# Reading a nanobody interface on ribosome hibernation promoting factor

The target is ribosome hibernation promoting factor from Aeoliella: MQVRVSTRHGHLSEASKEKITKKVEKLRRLFDRLNDIQVVVDLKDEHNPIVEVQASAEKAKDFVASEKSTEMMAALDLVLDKLEKQLRRYKEKVVERHRDRDREGRQAESEYTADEEE

The starting nanobody: EVQLVESGGGLVQAGDSLRLSCTASGRTSDVHYAAWFRQAPGKEREFVSVISWIAGRTDYADSVRGRFSISADSAKNTVYLQMNSLKPEDTAVYYCAVLDLGLSGILSDPDNYDHWGQGTQVTVSS

The two are predicted to dock like this:
Amino acid sequence: MQVRVSTRHGHLSEASKEKITKKVEKLRRLFDRLNDIQVVVDLKDEHNPIVEVQASAEKAKDFVASEKSTEMMAALDLVLDKLEKQLRRYKEKVVERHRDRDREGRQAESEYTADEEE
Amino acid sequence: EVQLVESGGGLVQAGDSLRLSCTASGRTSDVHYAAWFRQAPGKEREFVSVISWIAGRTDYADSVRGRFSISADSAKNTVYLQMNSLKPEDTAVYYCAVLDLGLSGILSDPDNYDHWGQGTQVTVSS
């Protein structure tokens, strides 16, 4: 598994790249099948950096989030929080499918009823 | 508020090429990911290709990989889909969609996209 940090329209110090890599580490622990994490920091507006993170799993499942903030590390924190929520939701869906596989017909009716609750 | 307008569709023969364009207008500084989806009659919308305007990364559905090429001109707020070696099974309405900065999801899932164009018809005859 690899973490890669790159920039567009600017550059980051190695210390900043190390900080980013360290924070991204928590995504590894949330989803054990992550193969690759790519971070791009866009510095076109240096006062409002944009951070994009793509977390890729073995089955080519690409989870992405992006955010803009006046602080690069704040943008990264927001992105990681969004990705954490996505990964937790995805893991919950996988677990529920395994537990309830023999109930797909009845589960479909329940799912249909939930859609009407809007 | 972002509006998307597709163009470049038409009727062509198998083996031909077409280039689709999608131009975003309105609050375009918030556009971050742009994608093409397609929908054939009686079928669900299907992911075709995506590009990140920030990272420049691209991805493609397996059915079009090697034949289609996505690109973007962020200065013009325009996304292009170059479609080569077209086949009759490529016949569909092609939709442009964008994912705004600050949102998240799975890029191949149409439910993650908030802004859609009206579509442009591509018809490939044998």
């Amino acid at each position: 598994m690899q973490v890669r940090v790159s920039t567009r329209h600017g550059h980051l110090s190695e210390a900043s790249k190390e900080k980013i890599t360290k924070k991204v580490e928590k995504l590894r622990r949330l989803f054990d099948r992550l193969n690759d994490i790519q971070v791009v920091v866009d510095l076109k507006d240096e006062h409002n950096p944009i951070v994009e993170v793509q977390a890729s799993a073995e089955k080519a499942k690409d989870f992405v989030a992006s955010e803009k903030s006046t602080e690069m590390m704040a943008a990264l924190d927001l992105v990681l929080d969004k990705l954490e929520k996505q990964l937790r939701r995805y893991k919950e869906k996988v677990v529920e499918r395994h537990r309830d596989r023999d109930r797909e017909g009845r589960q479909a009716e329940s799912e249909y009823t939930a859609d009407e609750e809007e | 508020e972002v509006q998307l307008v597709e163009s470049g569709g038409g009727l062509v023969q198998a083996g031909d090429s077409l280039r689709l364009s999608c131009t975003a207008s309105g609050r375009t500084s918030d556009v971050h990911y742009a994608a093409w989806f397609r929908q054939a009659p009686g079928k669900e919308r299907e992911f075709v290709s995506v590009i990140s305007w920030i990272a420049g990364r691209t991805d493609y559905a397996d059915s079009v990989r090697g034949r289609f090429s996505i690109s973007a001109d962020s200065a013009k707020n325009t996304v292009y889909l170059q479609m080569n070696s077209l086949k009759p099974e490529d016949t569909a309405v092609y939709y442009c969609a964008v994912l705004d900065l600050g949102l998240s999801g799975i890029l191949s899932d149409p439910d993650n996209y908030d802004h859609w164009g009206q579509g442009t018809q591509v018809t490939v005859s044998s």

The site spans target strands, including Arg8, Asp36 to Asp42, Ile50 to Ser56 and Lys61 to Lys68, plus helical Lys82, Gln86 and Tyr90. Numbering runs sequentially along each chain, without an antibody scheme.

All structures and binding effects here are computed from modelled interfaces, not measured. Each mutant is compared with the parent sequence, the best nanobody so far, which initially has no reliably predicted binding position.

## 1. Leu101Ile

What does moving a side-chain branch in CDR3 do?

Result: The modelled interface is essentially unchanged. Ile101 rests against target Ile50, but this hydrophobic contact brings no clear gain, and the parent sequence stays.

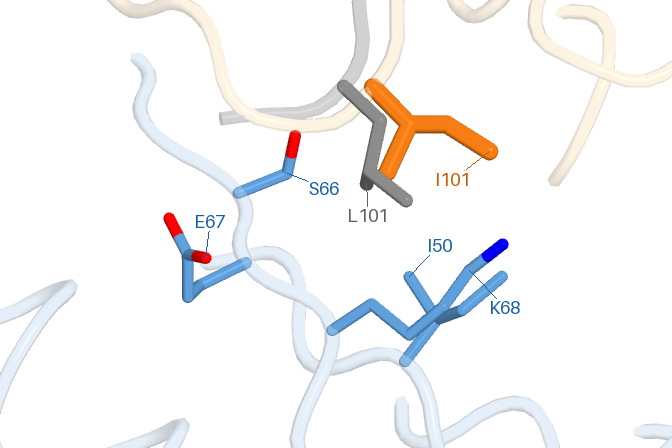
Leu101Ile near target Ile50 and Ser66 to Lys68, with the old side chain gray, the new orange and target residues blue. Each close-up shows one of several predicted models, with close polar atoms joined by dashes; the text counts only contacts that most of the models share.

## 2. Arg57Lys and Gly105Asn

What follows from lysine in CDR2 together with asparagine in CDR3?

Result: The mutant scores below the parent sequence and is dropped. Neither docks convincingly, so contacts cannot explain the difference or single out either substitution.

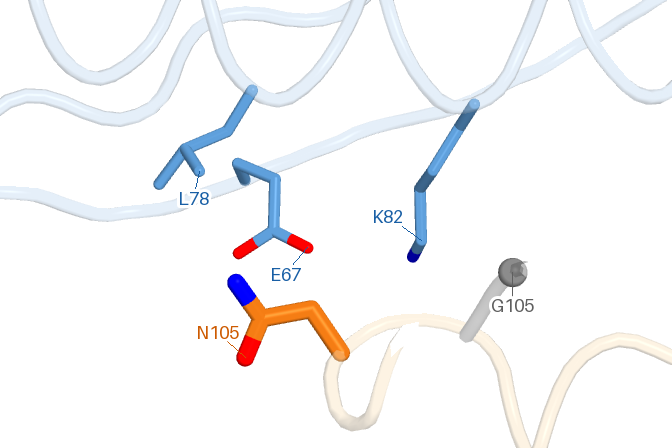
Gly105Asn near target Glu67, Leu78 and Lys82, with the old binder overlaid on the new pose.

## 3. Ser52Gly and Leu101Ile

How does isoleucine fare alongside a glycine in CDR2?

Result: The pair is computed to be neutral and is not kept. Ile101 lies against target Ile50, Glu67 and Lys68, while Gly52 makes no consistent contact.

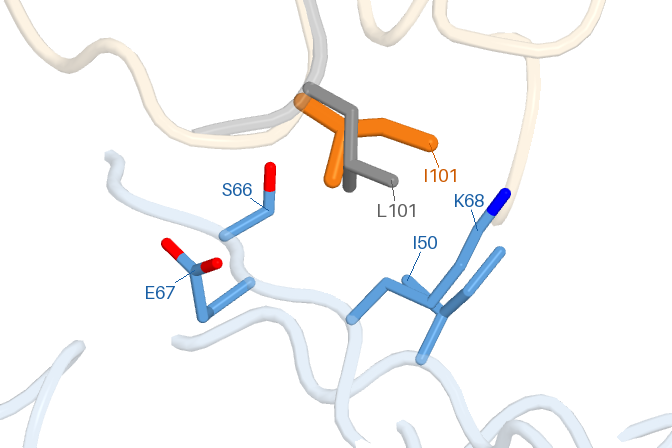
Leu101Ile beside target Ile50 and Ser66 to Lys68.

## 4. Ala55Ser

Does adding a hydroxyl to CDR2 matter?

Result: The modelled interface improves, and this mutant becomes the parent sequence. A defined binding position emerges, with Ser55 against target Val40 and hydrogen-bonded to target Glu52. That bond, impossible for alanine's methyl group, may help anchor the loop.

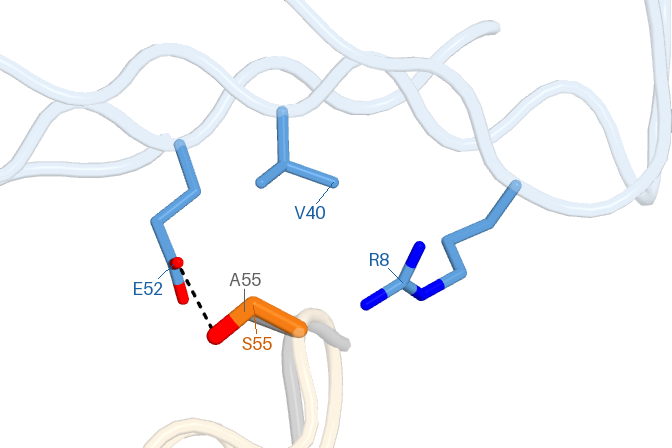
Ala55Ser with target Arg8, Val40 and Glu52.

## 5. Ser52Arg

What happens when this CDR2 serine becomes long and positively charged?

Result: The substitution is predicted to destabilize the complex severely, so serine stays. Ser52 hydrogen-bonds to target Glu52; with arginine, the docking becomes uncertain. The charges are complementary, but arginine is probably too large here.

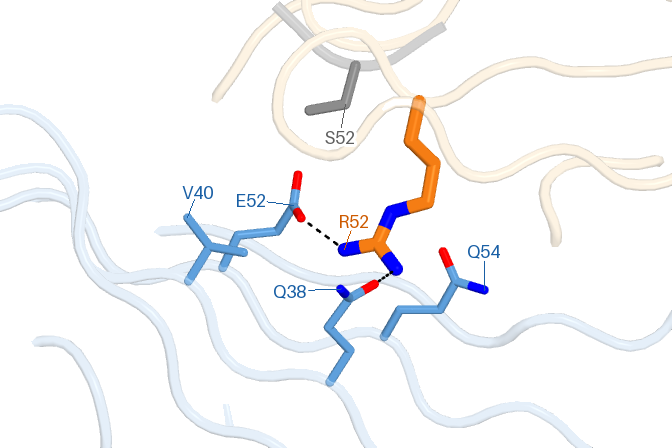
Ser52Arg with target Gln38, Val40, Glu52 and Gln54.

## 6. Ile54Thr

How does a smaller, more polar branched residue behave in CDR2?

Result: The mutant scores far below the parent sequence and is discarded. Ile54 nestles against target Ile50 and Glu52, whereas threonine leaves no dependable binding position. The lost nonpolar surface is a likely cause.

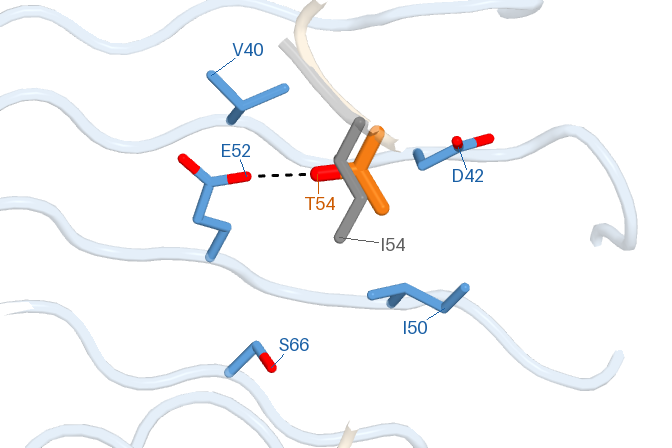
Ile54Thr with target Val40, Asp42, Ile50, Glu52 and Ser66.

## 7. Ser104Asn

What if a CDR3 hydroxyl gives way to an amide?

Result: The modelled interface deteriorates sharply, and serine is retained. Ser104 sits against target Ala65 and hydrogen-bonds to Gln86 on the helix. With asparagine the docking is no longer reliable, suggesting little room between strand and helix.

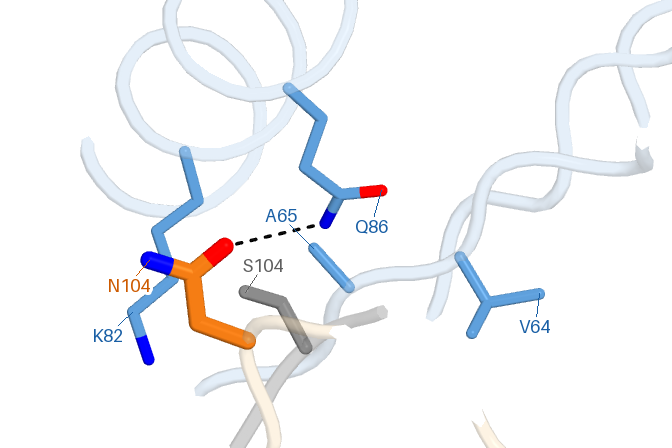
Ser104Asn with target Val64, Ala65, Lys82 and Gln86.

## 8. Ala34Thr and Leu101Ile

What does threonine in CDR1 do together with isoleucine in CDR3?

Result: The pair is computed to be strongly favorable, and both enter the parent sequence. Position 34 has no lasting target contact before or after. Leu101 touches target Ile50, Ser66 and Lys68; Ile101 touches Ile50 and Glu67. These contacts do not explain so large a gain. Leu101Ile alone was neutral, but that was before Ser55, so neither substitution can take the credit.

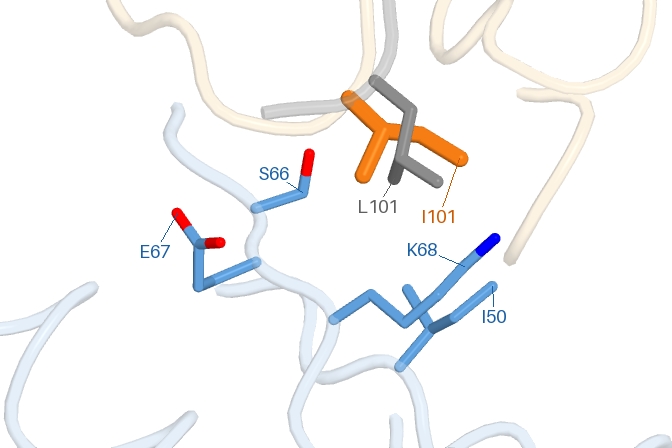
Leu101Ile among target Ile50, Ser66, Glu67 and Lys68.

## 9. Ile101Val

Does one carbon fewer matter at this CDR3 position?

Result: Valine is expected to hurt, so isoleucine stays. Val101 contacts target Ser66 and Glu67 but no longer reaches Ile50. That loss probably outweighs a new contact between binder Arg57 and target Gln54.

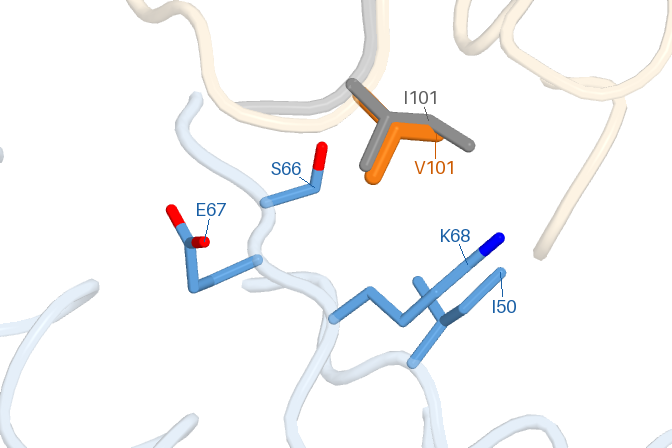
Ile101Val with target Ile50 and Ser66 to Lys68.

## 10. Leu103Ser

What comes of making a CDR3 leucine small and polar?

Result: The mutant scores above the parent sequence and replaces it. Both residues only graze target Val64, Ala65 and Ser66, so contacts offer no explanation. Serine may simply suit a position where leucine buries little against the target.

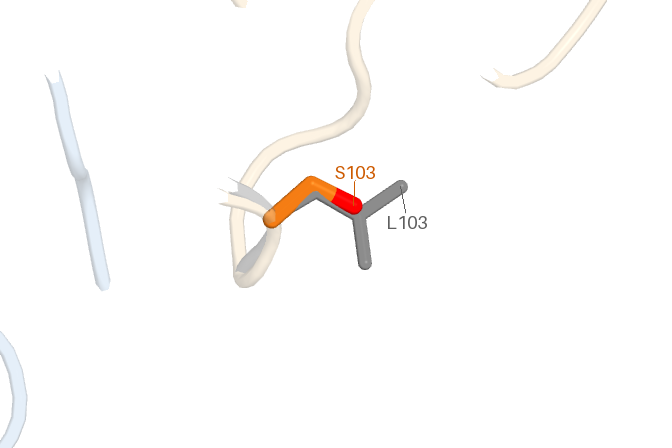
Leu103Ser, with no target residue near enough to draw.

## 11. Gly102Asn

What happens when this CDR3 glycine gains a side chain?

Result: The substitution is computed to be unfavorable and is dropped. Asn102 keeps glycine's main-chain pairing with target Ser66, and adds hydrogen bonds involving Ser66, Lys68 and Lys82, plus contact with Glu67. The extra contacts do not account for the decline; perhaps the loop needs glycine's backbone freedom.

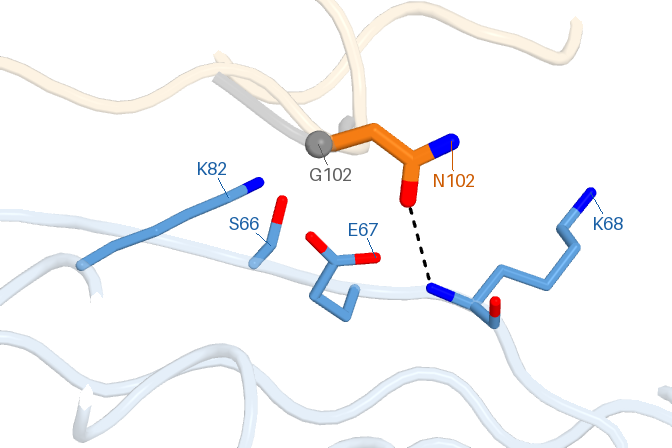
Gly102Asn with target Ser66, Glu67, Lys68 and Lys82.

## 12. Trp53Arg

How does exchanging an aromatic ring for a charge affect CDR2?

Result: The mutant scores level with the parent sequence, which keeps tryptophan. Trp53 has no persistent target contact, and Arg53 only brushes target Arg8 and Ile50, consistent with a peripheral position.

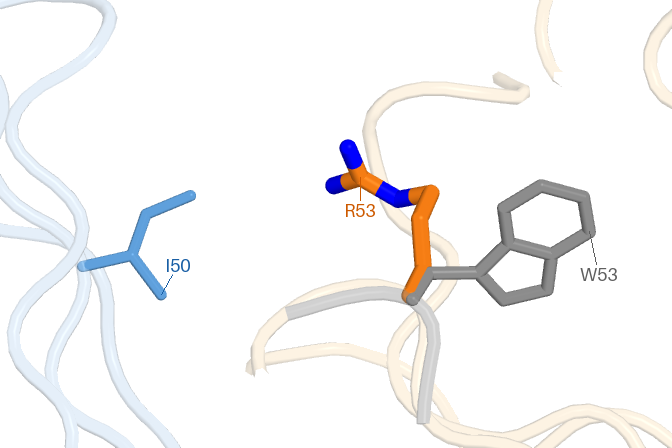
Trp53Arg near target Ile50.

## 13. Leu99Tyr

What does an aromatic ring do near the start of CDR3?

Result: Tyrosine is predicted to destabilize the complex greatly and is rejected. Leu99 lightly touches target Val64; Tyr99 has no stable contact, and the nanobody shifts. Binder Tyr33 leaves target Val64, binder Ser55 loses its backbone bond to target Arg8, and binder Arg57 trades target Gln38 for Gln54. The ring's bulk may disturb neighboring loops.

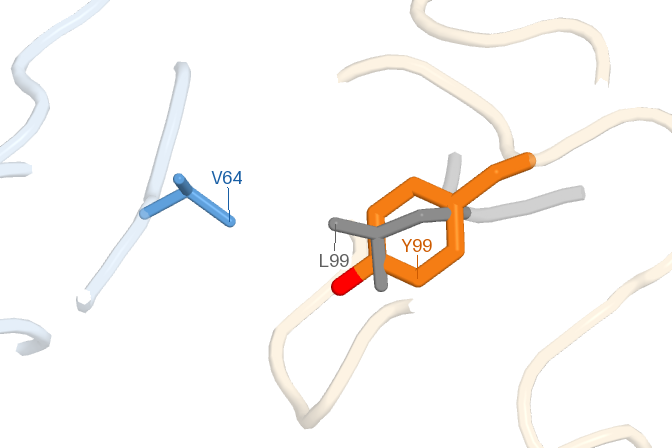
Leu99Tyr near target Val64.

## 14. Leu107Val

What is the effect of shortening a leucine later in CDR3?

Result: The modelled interface holds steady, and leucine remains. Both residues pair their backbone with target Asp62 and lie against Asp62 and Val64, so length appears to matter little.

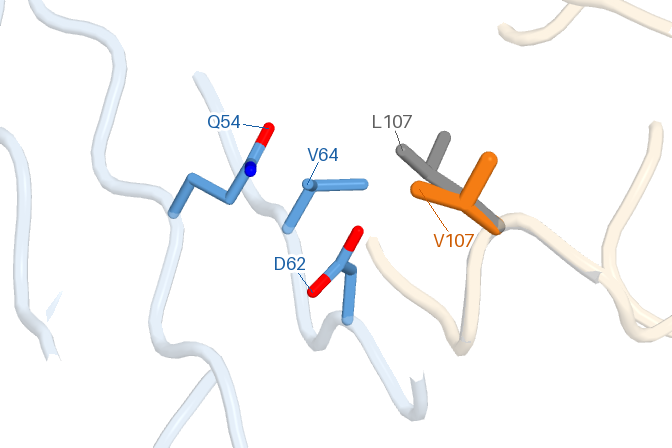
Leu107Val with target Gln54, Asp62 and Val64.

## 15. Tyr33Arg

What if CDR1 offers arginine in place of tyrosine?

Result: Arginine is expected to help, and it joins the parent sequence. It preserves tyrosine's hydrogen bond to target Gln54 and contact with Val64, while adding a salt bridge to Glu52, a plausible source of the gain. Binder Arg57 and Asp59 also pick up contacts with target Gln54.

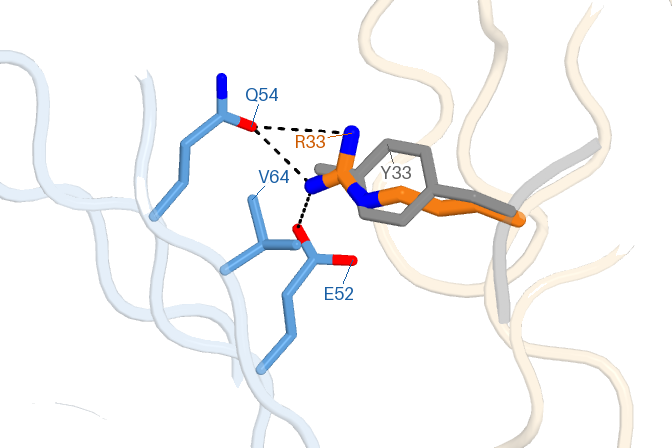
Tyr33Arg with target Glu52, Gln54 and Val64.

## 16. Arg33Asn and Ile54His

How do asparagine in CDR1 and histidine in CDR2 fare together?

Result: The modelled interface deteriorates markedly, and neither is kept. Asn33 only skims target Glu52 and Val64, losing the salt bridge, and target Gln54 loses its bonds to binder positions 33 and 59. His54 keeps contact with target Arg8 and Ile50 but exchanges Glu52 for a hydrogen bond to Asp42. Either substitution could be responsible.

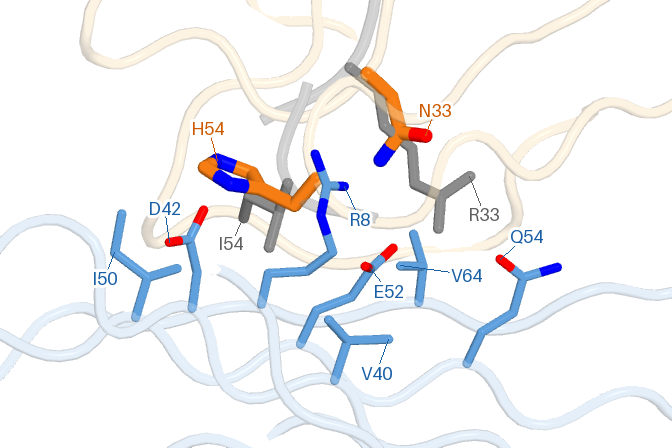
Ile54His and Arg33Asn with target Arg8, Val40, Asp42, Ile50, Glu52, Gln54 and Val64.

## 17. Ile54Lys

What does a positive charge do at this CDR2 position?

Result: The mutant scores below the parent sequence, which stands. Lys54 keeps the backbone bond to target Arg8 and forms a salt bridge with Asp42, but gives up Ile50 and Glu52. Elsewhere, binder Arg57 gains a salt bridge to target Asp36 and binder Gly102 another bond to target Ser66, while binder Arg33 leaves target Val64. As with threonine, nonpolar packing seems hard to replace.

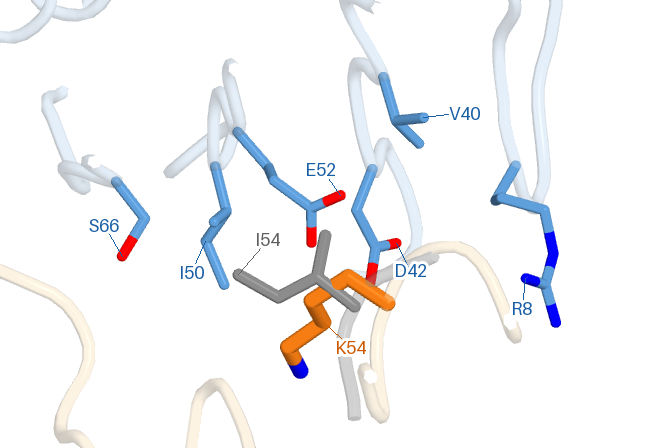
Ile54Lys with target Arg8, Val40, Asp42, Ile50, Glu52 and Ser66.

## What the predictions favor

The best design comes from mutant 15 and carries Tyr33Arg, Ala34Thr, Ala55Ser, Leu101Ile and Leu103Ser. It scores far above the start, with a confidently modelled interface.

Its sequence: EVQLVESGGGLVQAGDSLRLSCTASGRTSDVHRTAWFRQAPGKEREFVSVISWISGRTDYADSVRGRFSISADSAKNTVYLQMNSLKPEDTAVYYCAVLDIGSSGILSDPDNYDHWGQGTQVTVSS

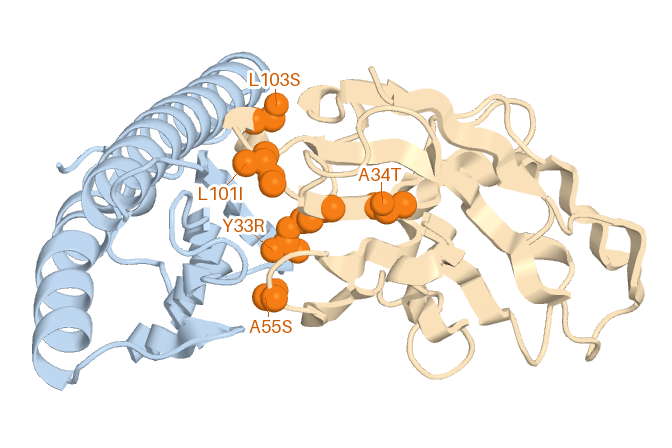
The final complex, with the target pale blue, the binder pale orange and the substituted side chains as orange spheres.

The predictions favor surrounding target Glu52 with hydrogen-bond donors: small serines at binder positions 52 and 55, His32, and the long, positive Arg33. Target Ile50 is best met by nonpolar side chains with enough reach, here Ile54 and Ile101. At the margins, binder Asp30 pairs with target Lys68, and binder Arg57 bonds to target Gln38.

CDR3 runs along a target strand, with Gly102, Gly105 and Leu107 making backbone bonds to target Ser66, Val64 and Asp62, respectively. Binder Ile106 rests on target Phe63, and compact Ser104 reaches target Gln86. Serine is preferred to leucine at binder position 103, while 53 and 107 tolerate the alternatives tried.

The models argue against enlarging binder positions 52, 99, 102 or 104, shortening 101, or trading the packing of Ile54 for polar contacts, even a salt bridge.